# Mutations in a minibinder designed against a phage XkdN-like protein

The target was a phage XkdN-like protein from Eubacteriales Family XIII. Incertae Sedis.

Target sequence: MNDIRAYFKENKKQKEHQFYAPTSSLCDENGEPLKWEFRRLTSREVEDIRENNTVEVQIPGKPGMFRNRVNVAGVNRDMICASVVNPNLLNAELQDSYGVKTPGDLLQEMVDSPGEYDELAAFVTKLNDYDIEKEIEVAKN

Starting design, an 84-residue minibinder: SVEEAVRKMARKFVRRKMRKNARRARREGGSPLITPEEAKDLAVRAKNMFFIQNGVRSPEEAKKLAKLFKRFTKEAAKEANAAQ

Co-folded model of the target and the binder:
Amino acid sequence: MNDIRAYFKENKKQKEHQFYAPTSSLCDENGEPLKWEFRRLTSREVEDIRENNTVEVQIPGKPGMFRNRVNVAGVNRDMICASVVNPNLLNAELQDSYGVKTPGDLLQEMVDSPGEYDELAAFVTKLNDYDIEKEIEVAKN
Amino acid sequence: SVEEAVRKMARKFVRRKMRKNARRARREGGSPLITPEEAKDLAVRAKNMFFIQNGVRSPEEAKKLAKLFKRFTKEAAKEANAAQ
């Protein structure tokens, strides 16, 4: 039988940040794509992102009845923006250099290739053990 | 305006929390009302979501927004609780 102290917060292992280079259009002085630094989100953070991107829609043919619909693009954008530690997407000078005012717009300007963006979204969702298809199915209920 | 956007985000978080609390109360009993501690937590979470979606230009603006979220989330929780 385990001592309950083994479960205390000070004994909980912290997962390291991961590094990933999402675009070849941003390189260091040696021509190597710059790696971004990512942290894992908490379950609470992912829940808030999902719910903030979920809307109620009327069920076709059943007036007054509604179901939830998840904005997948919004979840992906918000999860990436929340997970990135470096570069700081909230940095005002960085945003100004791309002519934008939000972290999401900055992200899309920095990673403007659709293929690179989709691969970045996949990396972040895997990093956070997030299954968007499962969450869409849960929202329907 | 910024204040309208803050109020809208705060109400969104409060409304969803109230629905969750109501579902729990139906299953397990207890109060569906949002507690002061829950409102404080919602204010921080709504603020963090606001920063992700809208950005923040300075530490001074961040402090101003934090105060607005604290105030408007408390107000939204009072309104939601009164409607129960």

All structures and binding outcomes described here were computed rather than measured.

## Arg57Leu

Binder Arg57, in a loop after helix 2, lay against target Ala92, hydrogen-bonded to Gln95 and formed a salt bridge with Asp96, although it was near the similarly charged Lys101. Predicted affinity for the Arg57Leu variant fell sharply, and the starting design remained the running best. No reliable binding arrangement emerged. Leucine can supply neither the hydrogen bond nor the salt bridge, which probably mattered more than relieving any repulsion from target Lys101.

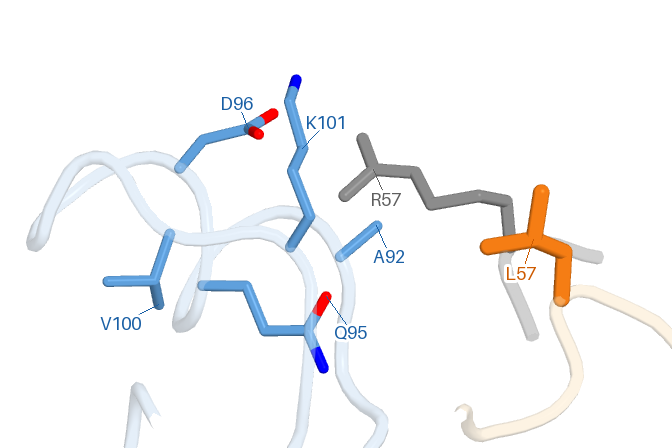
Arg57Leu beside target Ala92, Gln95, Asp96, Val100 and Lys101, with the old side chain in gray, the new one in orange and target residues in blue. Dashes in these pictures mark polar contacts in a single prediction; the text goes by what most predictions agree on, which may be fewer bonds.

## Phe51Ile

In binder helix 2, Phe51 only grazed target Leu90 and Pro103. Benchmarked against the running best, the Phe51Ile variant ranked higher for predicted binding and was carried forward. Ile51 settled against target Leu90, suggesting that a compact, branched side chain fitted this hydrophobic loop residue better than a flat ring.

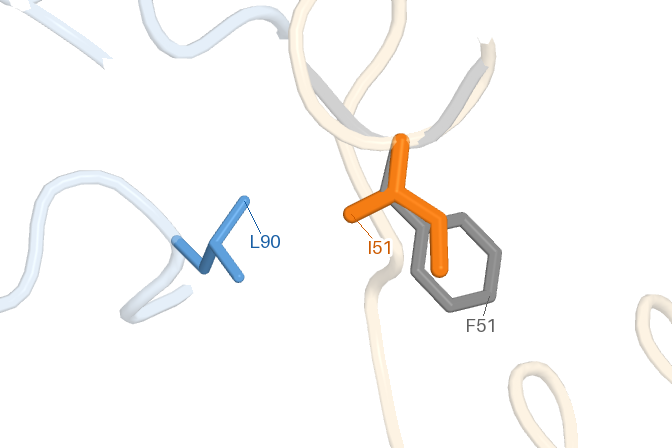
Phe51Ile beside target Leu90.

## Met49Leu

Binder Met49, also in helix 2, rested on target Ile49, Asn52 and Asp78. When modelled, Met49Leu appeared to enhance binding, and it joined the running best. Of those partners, Leu49 kept only Asn52. Binder Gln53 gained packing against target Asp78 as binder Ile52 lost it, and binder Lys12 gave up a hydrogen bond to target Asn52. These contacts did not readily explain the gain, although leucine's lower flexibility may have helped.

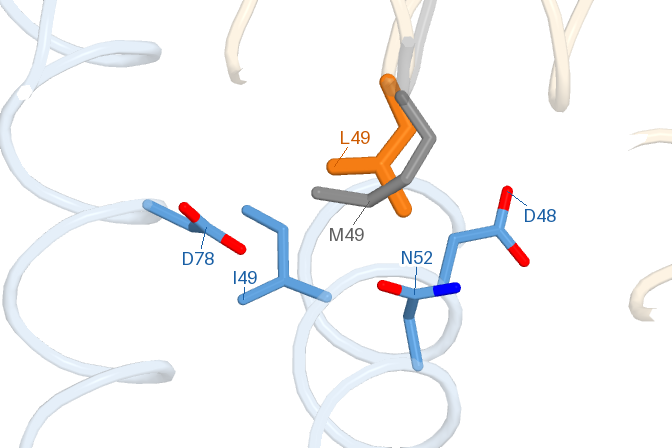
Met49Leu beside target Asp48, Ile49, Asn52 and Asp78.

## Thr73Val

Thr73, in binder helix 3, had no persistent contact with the target. With Thr73Val, affinity was expected to stay about the same, and the mutation was not retained. Valine likewise stayed clear of the interface, which probably explained the result. Binder Arg57 was no longer close to target Lys101, with no evident benefit.

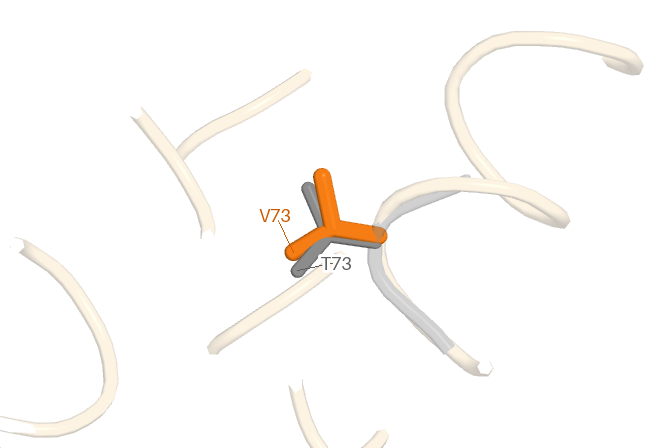
Thr73Val, with no target residue near enough to be drawn.

## Ile52Val

In the running best, Ile52 of binder helix 2 leaned on target Ala82. Ile52Val could be called neutral for predicted binding, and it was set aside. Val52 touched target Asp78, Cys81 and Ala82, while binder Arg57 again lost its proximity to target Lys101. The longer list of neighbours brought no advantage, suggesting that either branched side chain filled this site adequately.

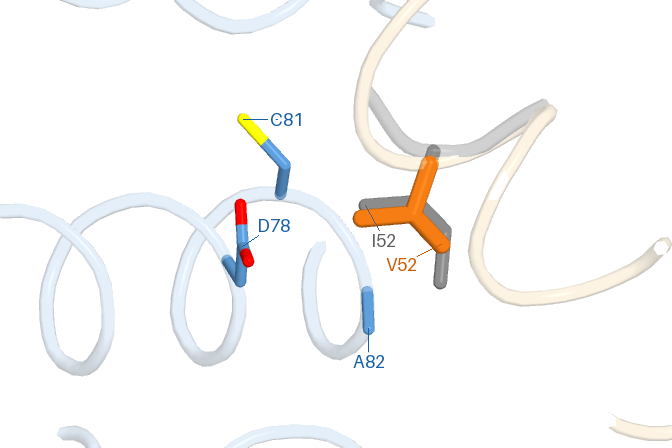
Ile52Val beside target Asp78, Cys81 and Ala82.

## Met9Leu/Lys12Tyr/Arg16Lys/Arg45Phe

In binder helix 1, Met9 brushed target Asn52, Lys12 lay against that residue and hydrogen-bonded to its backbone, and Arg16 rested on target Glu51. Binder Arg45, in helix 2, packed against target Arg44, despite their shared charge, and against Asp48, with which it formed a salt bridge.

The prediction amounted to a major setback, and the variant was discarded. The model could not place it on the target with confidence. Replacing an ion pair with a phenyl ring among charged residues was a plausible cause, but the four mutations could not be separated.

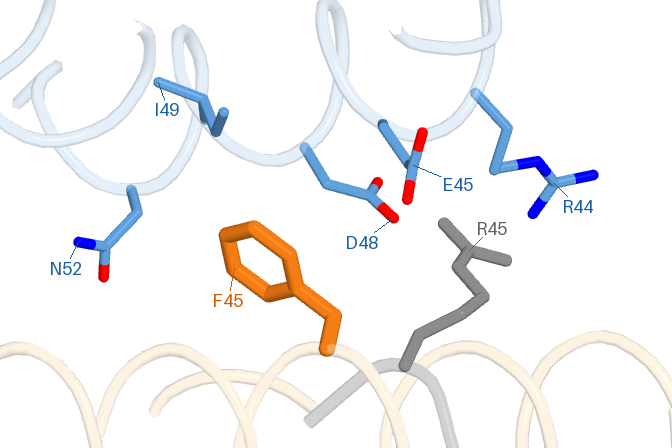
Arg45Phe beside target Arg44, Glu45, Asp48, Ile49 and Asn52.

## Lys12Trp/Arg23Ala/Ile52Val/Lys70Arg

Binder Lys12 contacted target Asn52 through packing and a hydrogen bond to its backbone, and binder Ile52 touched target Ala82. Arg23 in helix 1 and Lys70 in helix 3 of the binder had no lasting target partners. Predicted affinity for this variant rose, and all four mutations entered the running best.

Trp12 lay across target Glu51 and Asn52, and Val52 met target Asp78 and Ala82, while binder Ala23 and Arg70 remained off the interface. Binder Arg16 gained a salt bridge to target Asp48, and binder Arg45 kept its own bridge to that residue but stopped packing against it. The broad indole ring may have covered the target helix more effectively, and Ile52Val alone had been neutral, but no variant isolated the source of the gain.

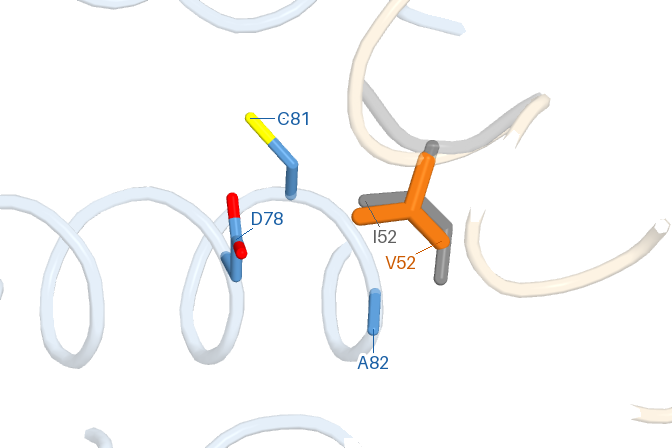
Ile52Val beside target Asp78, Cys81 and Ala82.

## Arg16Glu/Ile51Arg/Val52Ile/Arg57Lys

Binder Arg16 now formed salt bridges with target Asp48 and Glu51, and Ile51 lay against target Leu90. Binder Val52 touched target Asp78 and Ala82, while Arg57 engaged target Ala92, Gln95 and Asp96. Set against the running best, this variant ranked far lower for predicted binding and was dropped.

Glu16 faced the like charge of target Glu51, and Arg51 only skimmed target Leu90 and Pro103. Ile52 kept valine's partners, but binder Gln53 lost its packing against target Asp78. Lys57 retained only target Ala92, so a positive charge did not by itself preserve arginine's polar bonds here. Several of these losses probably combined.

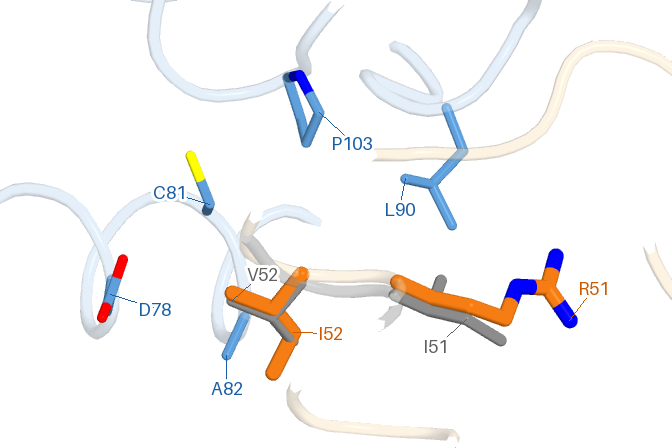
Val52Ile and Ile51Arg beside target Asp78, Cys81, Ala82, Leu90 and Pro103.

## Phe13Tyr

The ring of binder Phe13, in helix 1, lay against target Asp48. In the model, Phe13Tyr appeared to leave binding essentially unaffected, so phenylalanine stayed. Tyr13 preserved the packing and added a hydrogen bond to the same aspartate. Such a bond can be worth little when it merely replaces bonds to water, which may have been the case here.

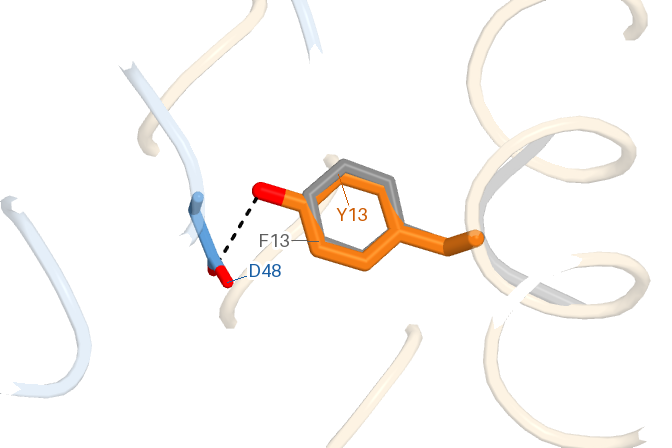
Phe13Tyr beside target Asp48.

## Asn54His

Binder Asn54, in helix 2, made only glancing contact with target Lys101, Thr102 and Pro103. With Asn54His, affinity was expected to hold steady, and the running best was unchanged. Histidine touched the same loop just as lightly, so neither side chain seemed to contribute much.

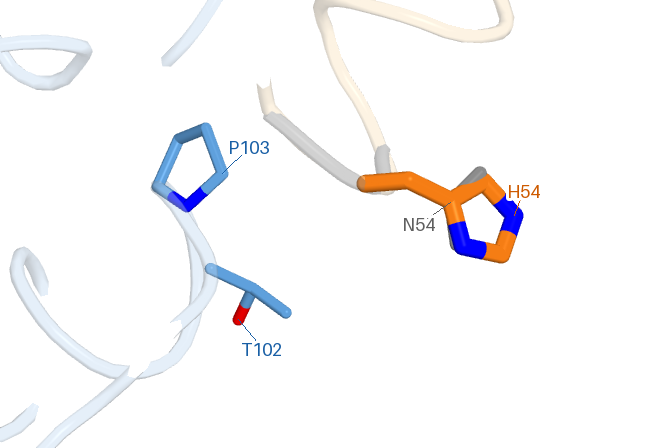
Asn54His beside target Thr102 and Pro103.

## Asp41Gly/Arg45Leu/Ile51Met/Val52Ala

These mutations all lay in binder helix 2, where Asp41 and Arg45 formed salt bridges with target Arg44 and Asp48, respectively. Binder Ile51 rested on target Leu90, and Val52 on target Asp78 and Ala82. The combination could be judged a heavy loss for predicted binding, and it was rejected.

No dependable complex was obtained. Glycine and leucine could not sustain the ion pairs, glycine tends to destabilize helices, and alanine offered less packing surface than valine. Any of these, or the methionine, might have contributed.

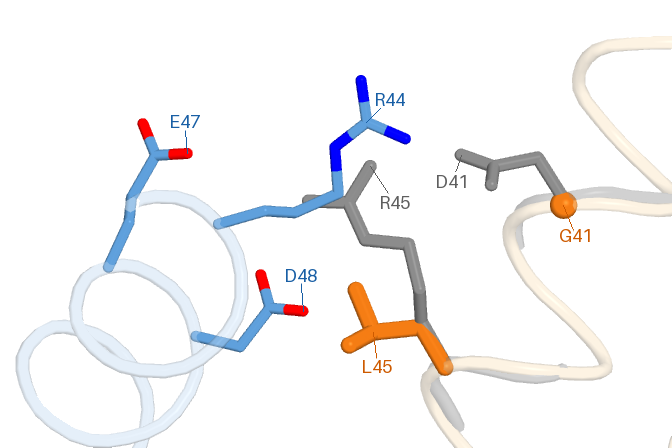
Arg45Leu and Asp41Gly, laid onto the earlier design's pose, beside target Arg44, Glu47 and Asp48.

## Met9Glu/Phe13Leu/Arg16Lys/Gln53Ile

Binder Met9 lightly touched target Asn52, Phe13 covered target Asp48, and Arg16 paired with target Asp48 and Glu51. In helix 2, binder Gln53 hydrogen-bonded to target Asn52 and Asp78. In sum, the predicted outcome was a severe setback, and none of the mutations was kept.

The variant had no well-defined position on the target. Isoleucine could not reproduce glutamine's hydrogen bonds, and Glu9 added negative charge near an acidic surface, though the blame could not be apportioned.

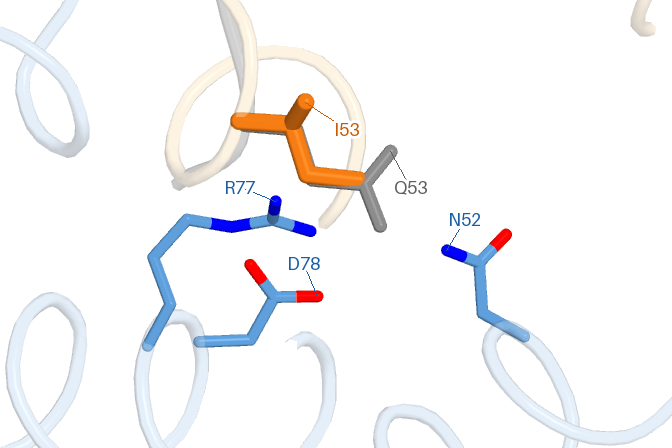
Gln53Ile beside target Asn52, Arg77 and Asp78.

## Val52Ile

Binder Val52 sat against target Asp78 and Ala82. Predicted affinity for the Val52Ile variant stayed about the same, and valine was retained. Isoleucine touched the same residues, again indicating that the two were interchangeable. This also made Val52Ile an unlikely cause of the decline in the earlier variant that contained it.

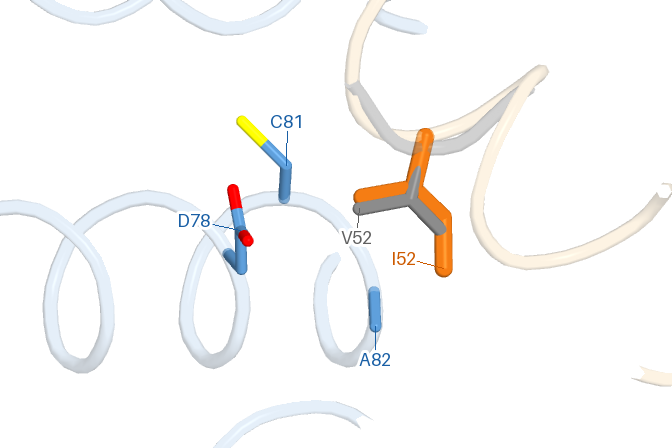
Val52Ile beside target Asp78, Cys81 and Ala82.

## Met9His

Binder Met9 reached target Asn52 only marginally. Compared with the running best, Met9His ranked about equally for predicted binding and was not adopted. Histidine made similarly faint contact, and binder Val52 picked up target Cys81 without apparent benefit. Position 9 seemed peripheral, which hinted that the earlier variants with leucine or glutamate there had suffered mainly from their other mutations.

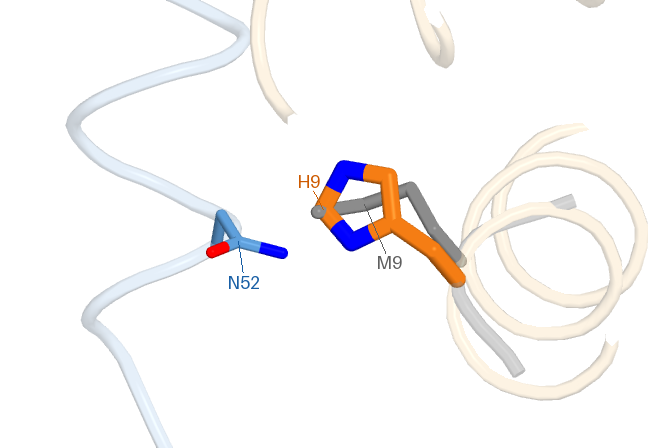
Met9His beside target Asn52.

## Arg16Asp

Binder Arg16 bridged target Asp48 and Glu51 and also lay along the glutamate. As modelled, Arg16Asp appeared to impair binding severely, and arginine was kept. No convincing binding mode remained. A short, negative side chain would forfeit the salt bridges and be repelled by the same carboxylates, consistent with the earlier variant carrying Glu16. Lysine had appeared here only alongside other mutations, so its adequacy remained unresolved.

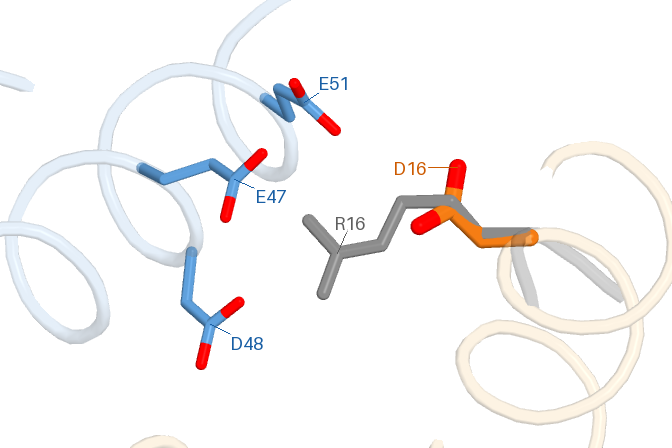
Arg16Asp, laid onto the earlier design's pose, beside target Glu47, Asp48 and Glu51.

## Arg45Gln/Leu49Met/Ile51Arg/Val52Arg

Along binder helix 2, Arg45 touched target Arg44 and paired with Asp48, and Leu49 met target Asn52. Binder Ile51 contacted target Leu90, and Val52 target Asp78 and Ala82. With these mutations, affinity was expected to decrease steeply, and the variant was not pursued.

The binder adopted a different pose, in which Gln45 and Arg51 had no stable partners and Met49 lay against target Ala122 and Phe123. Arg52 touched target Tyr20, Ala21 and Thr23, with a backbone-to-backbone hydrogen bond to Ala21 and a salt bridge to Glu116. Losing an ion pair while putting long, charged residues at packing positions probably disfavored the original site, and the new contacts evidently did not compensate.

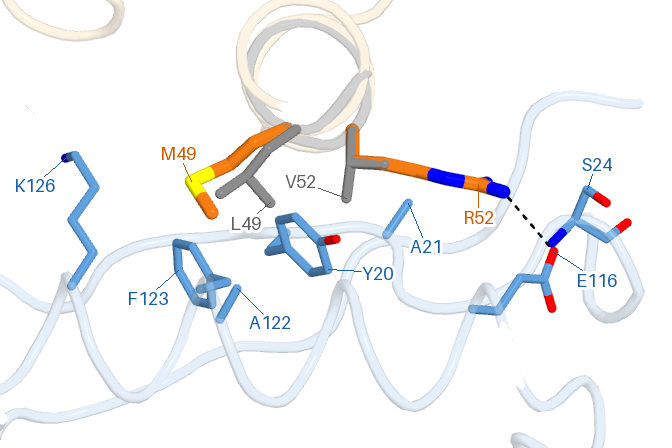
Val52Arg and Leu49Met, with the old binder laid onto the new pose, beside target Tyr20, Ala21, Ser24, Glu116, Ala122, Phe123 and Lys126.

## Gln53Leu

Binder Gln53 hydrogen-bonded to target Asn52 and Asp78 and packed against the latter, linking separate target helices. Gln53Leu could be counted a large loss for predicted binding, and it was not carried forward. Leucine merely brushed target Asn52, Asp78, Thr102 and Pro103. A nonpolar side chain of similar size was apparently no substitute for the amide's hydrogen bonds.

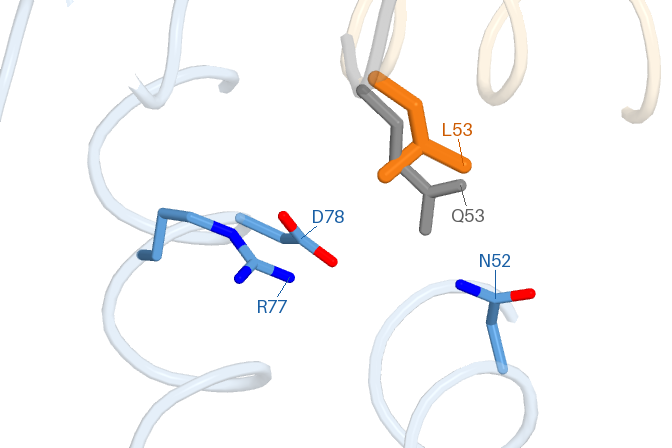
Gln53Leu beside target Asn52, Arg77 and Asp78.

## Gln53Glu

This mutation exchanged the amide of binder Gln53, bonded to target Asn52 and Asp78, for a carboxylate. The prediction, in short, was a major setback, and glutamine stayed. The model found no trustworthy placement for the binder. Glutamate has nearly the same shape, but its charged side chain cannot donate a hydrogen bond and would repel target Asp78. Together with the leucine and isoleucine variants, this suggested that the position needed a hydrogen-bond donor.

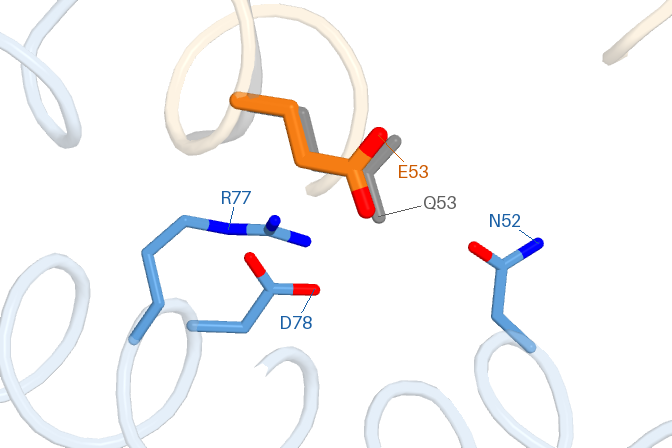
Gln53Glu, laid onto the earlier design's pose, beside target Asn52, Arg77 and Asp78.

## The final design and the target's preferences

The best design overall carried Lys12Trp/Arg23Ala/Met49Leu/Phe51Ile/Ile52Val/Lys70Arg. It ranked far above the starting design for predicted binding, and its interface was modelled with confidence.

Final design: SVEEAVRKMARWFVRRKMRKNAARARREGGSPLITPEEAKDLAVRAKNLFIVQNGVRSPEEAKKLAKLFRRFTKEAAKEANAAQ

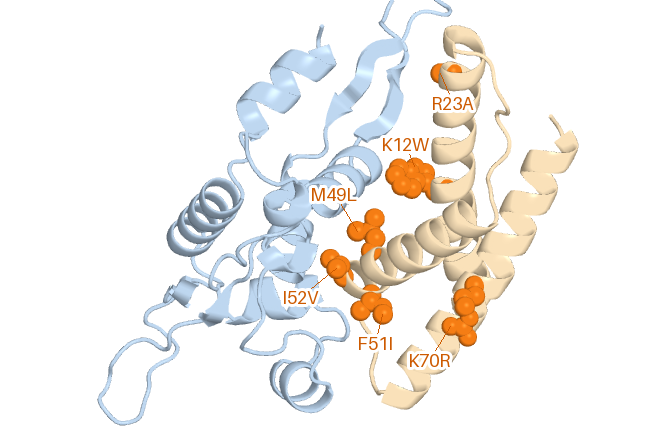
The final complex, with the target in pale blue, the binder in pale orange and the side chains that differ from the start as orange spheres.

The predictions favored a binder that answered the target's acidic residues with positive charges and hydrogen-bond donors. Single mutations gave the clearest support to binder Arg16 opposite target Asp48 and Glu51, Gln53 between target Asn52 and Asp78, and Arg57 at target Gln95 and Asp96. Binder Lys20 paired with target Glu47 and Glu51, Asp41 with target Arg44, and Arg45 with target Asp48, although none of these was tested alone.

Around these polar anchors, the predictions favored moderately sized aliphatic residues on the binder: leucine at 49 against target Asn52, isoleucine at 51 against target Leu90, and valine or isoleucine at 52 against target Asp78 and Ala82. Phenylalanine and tyrosine served equally at binder position 13, and tryptophan at 12 had support only as part of a combination. The single mutations at binder positions 9, 54 and 73 made little difference.

The changes most clearly disfavored by the predictions were an acidic residue at binder position 16 or 53 and a nonpolar one at 53 or 57. On the weaker evidence of combined mutations, they also argued against removing the charge of binder Arg45 or placing arginine at the packing positions 51 and 52.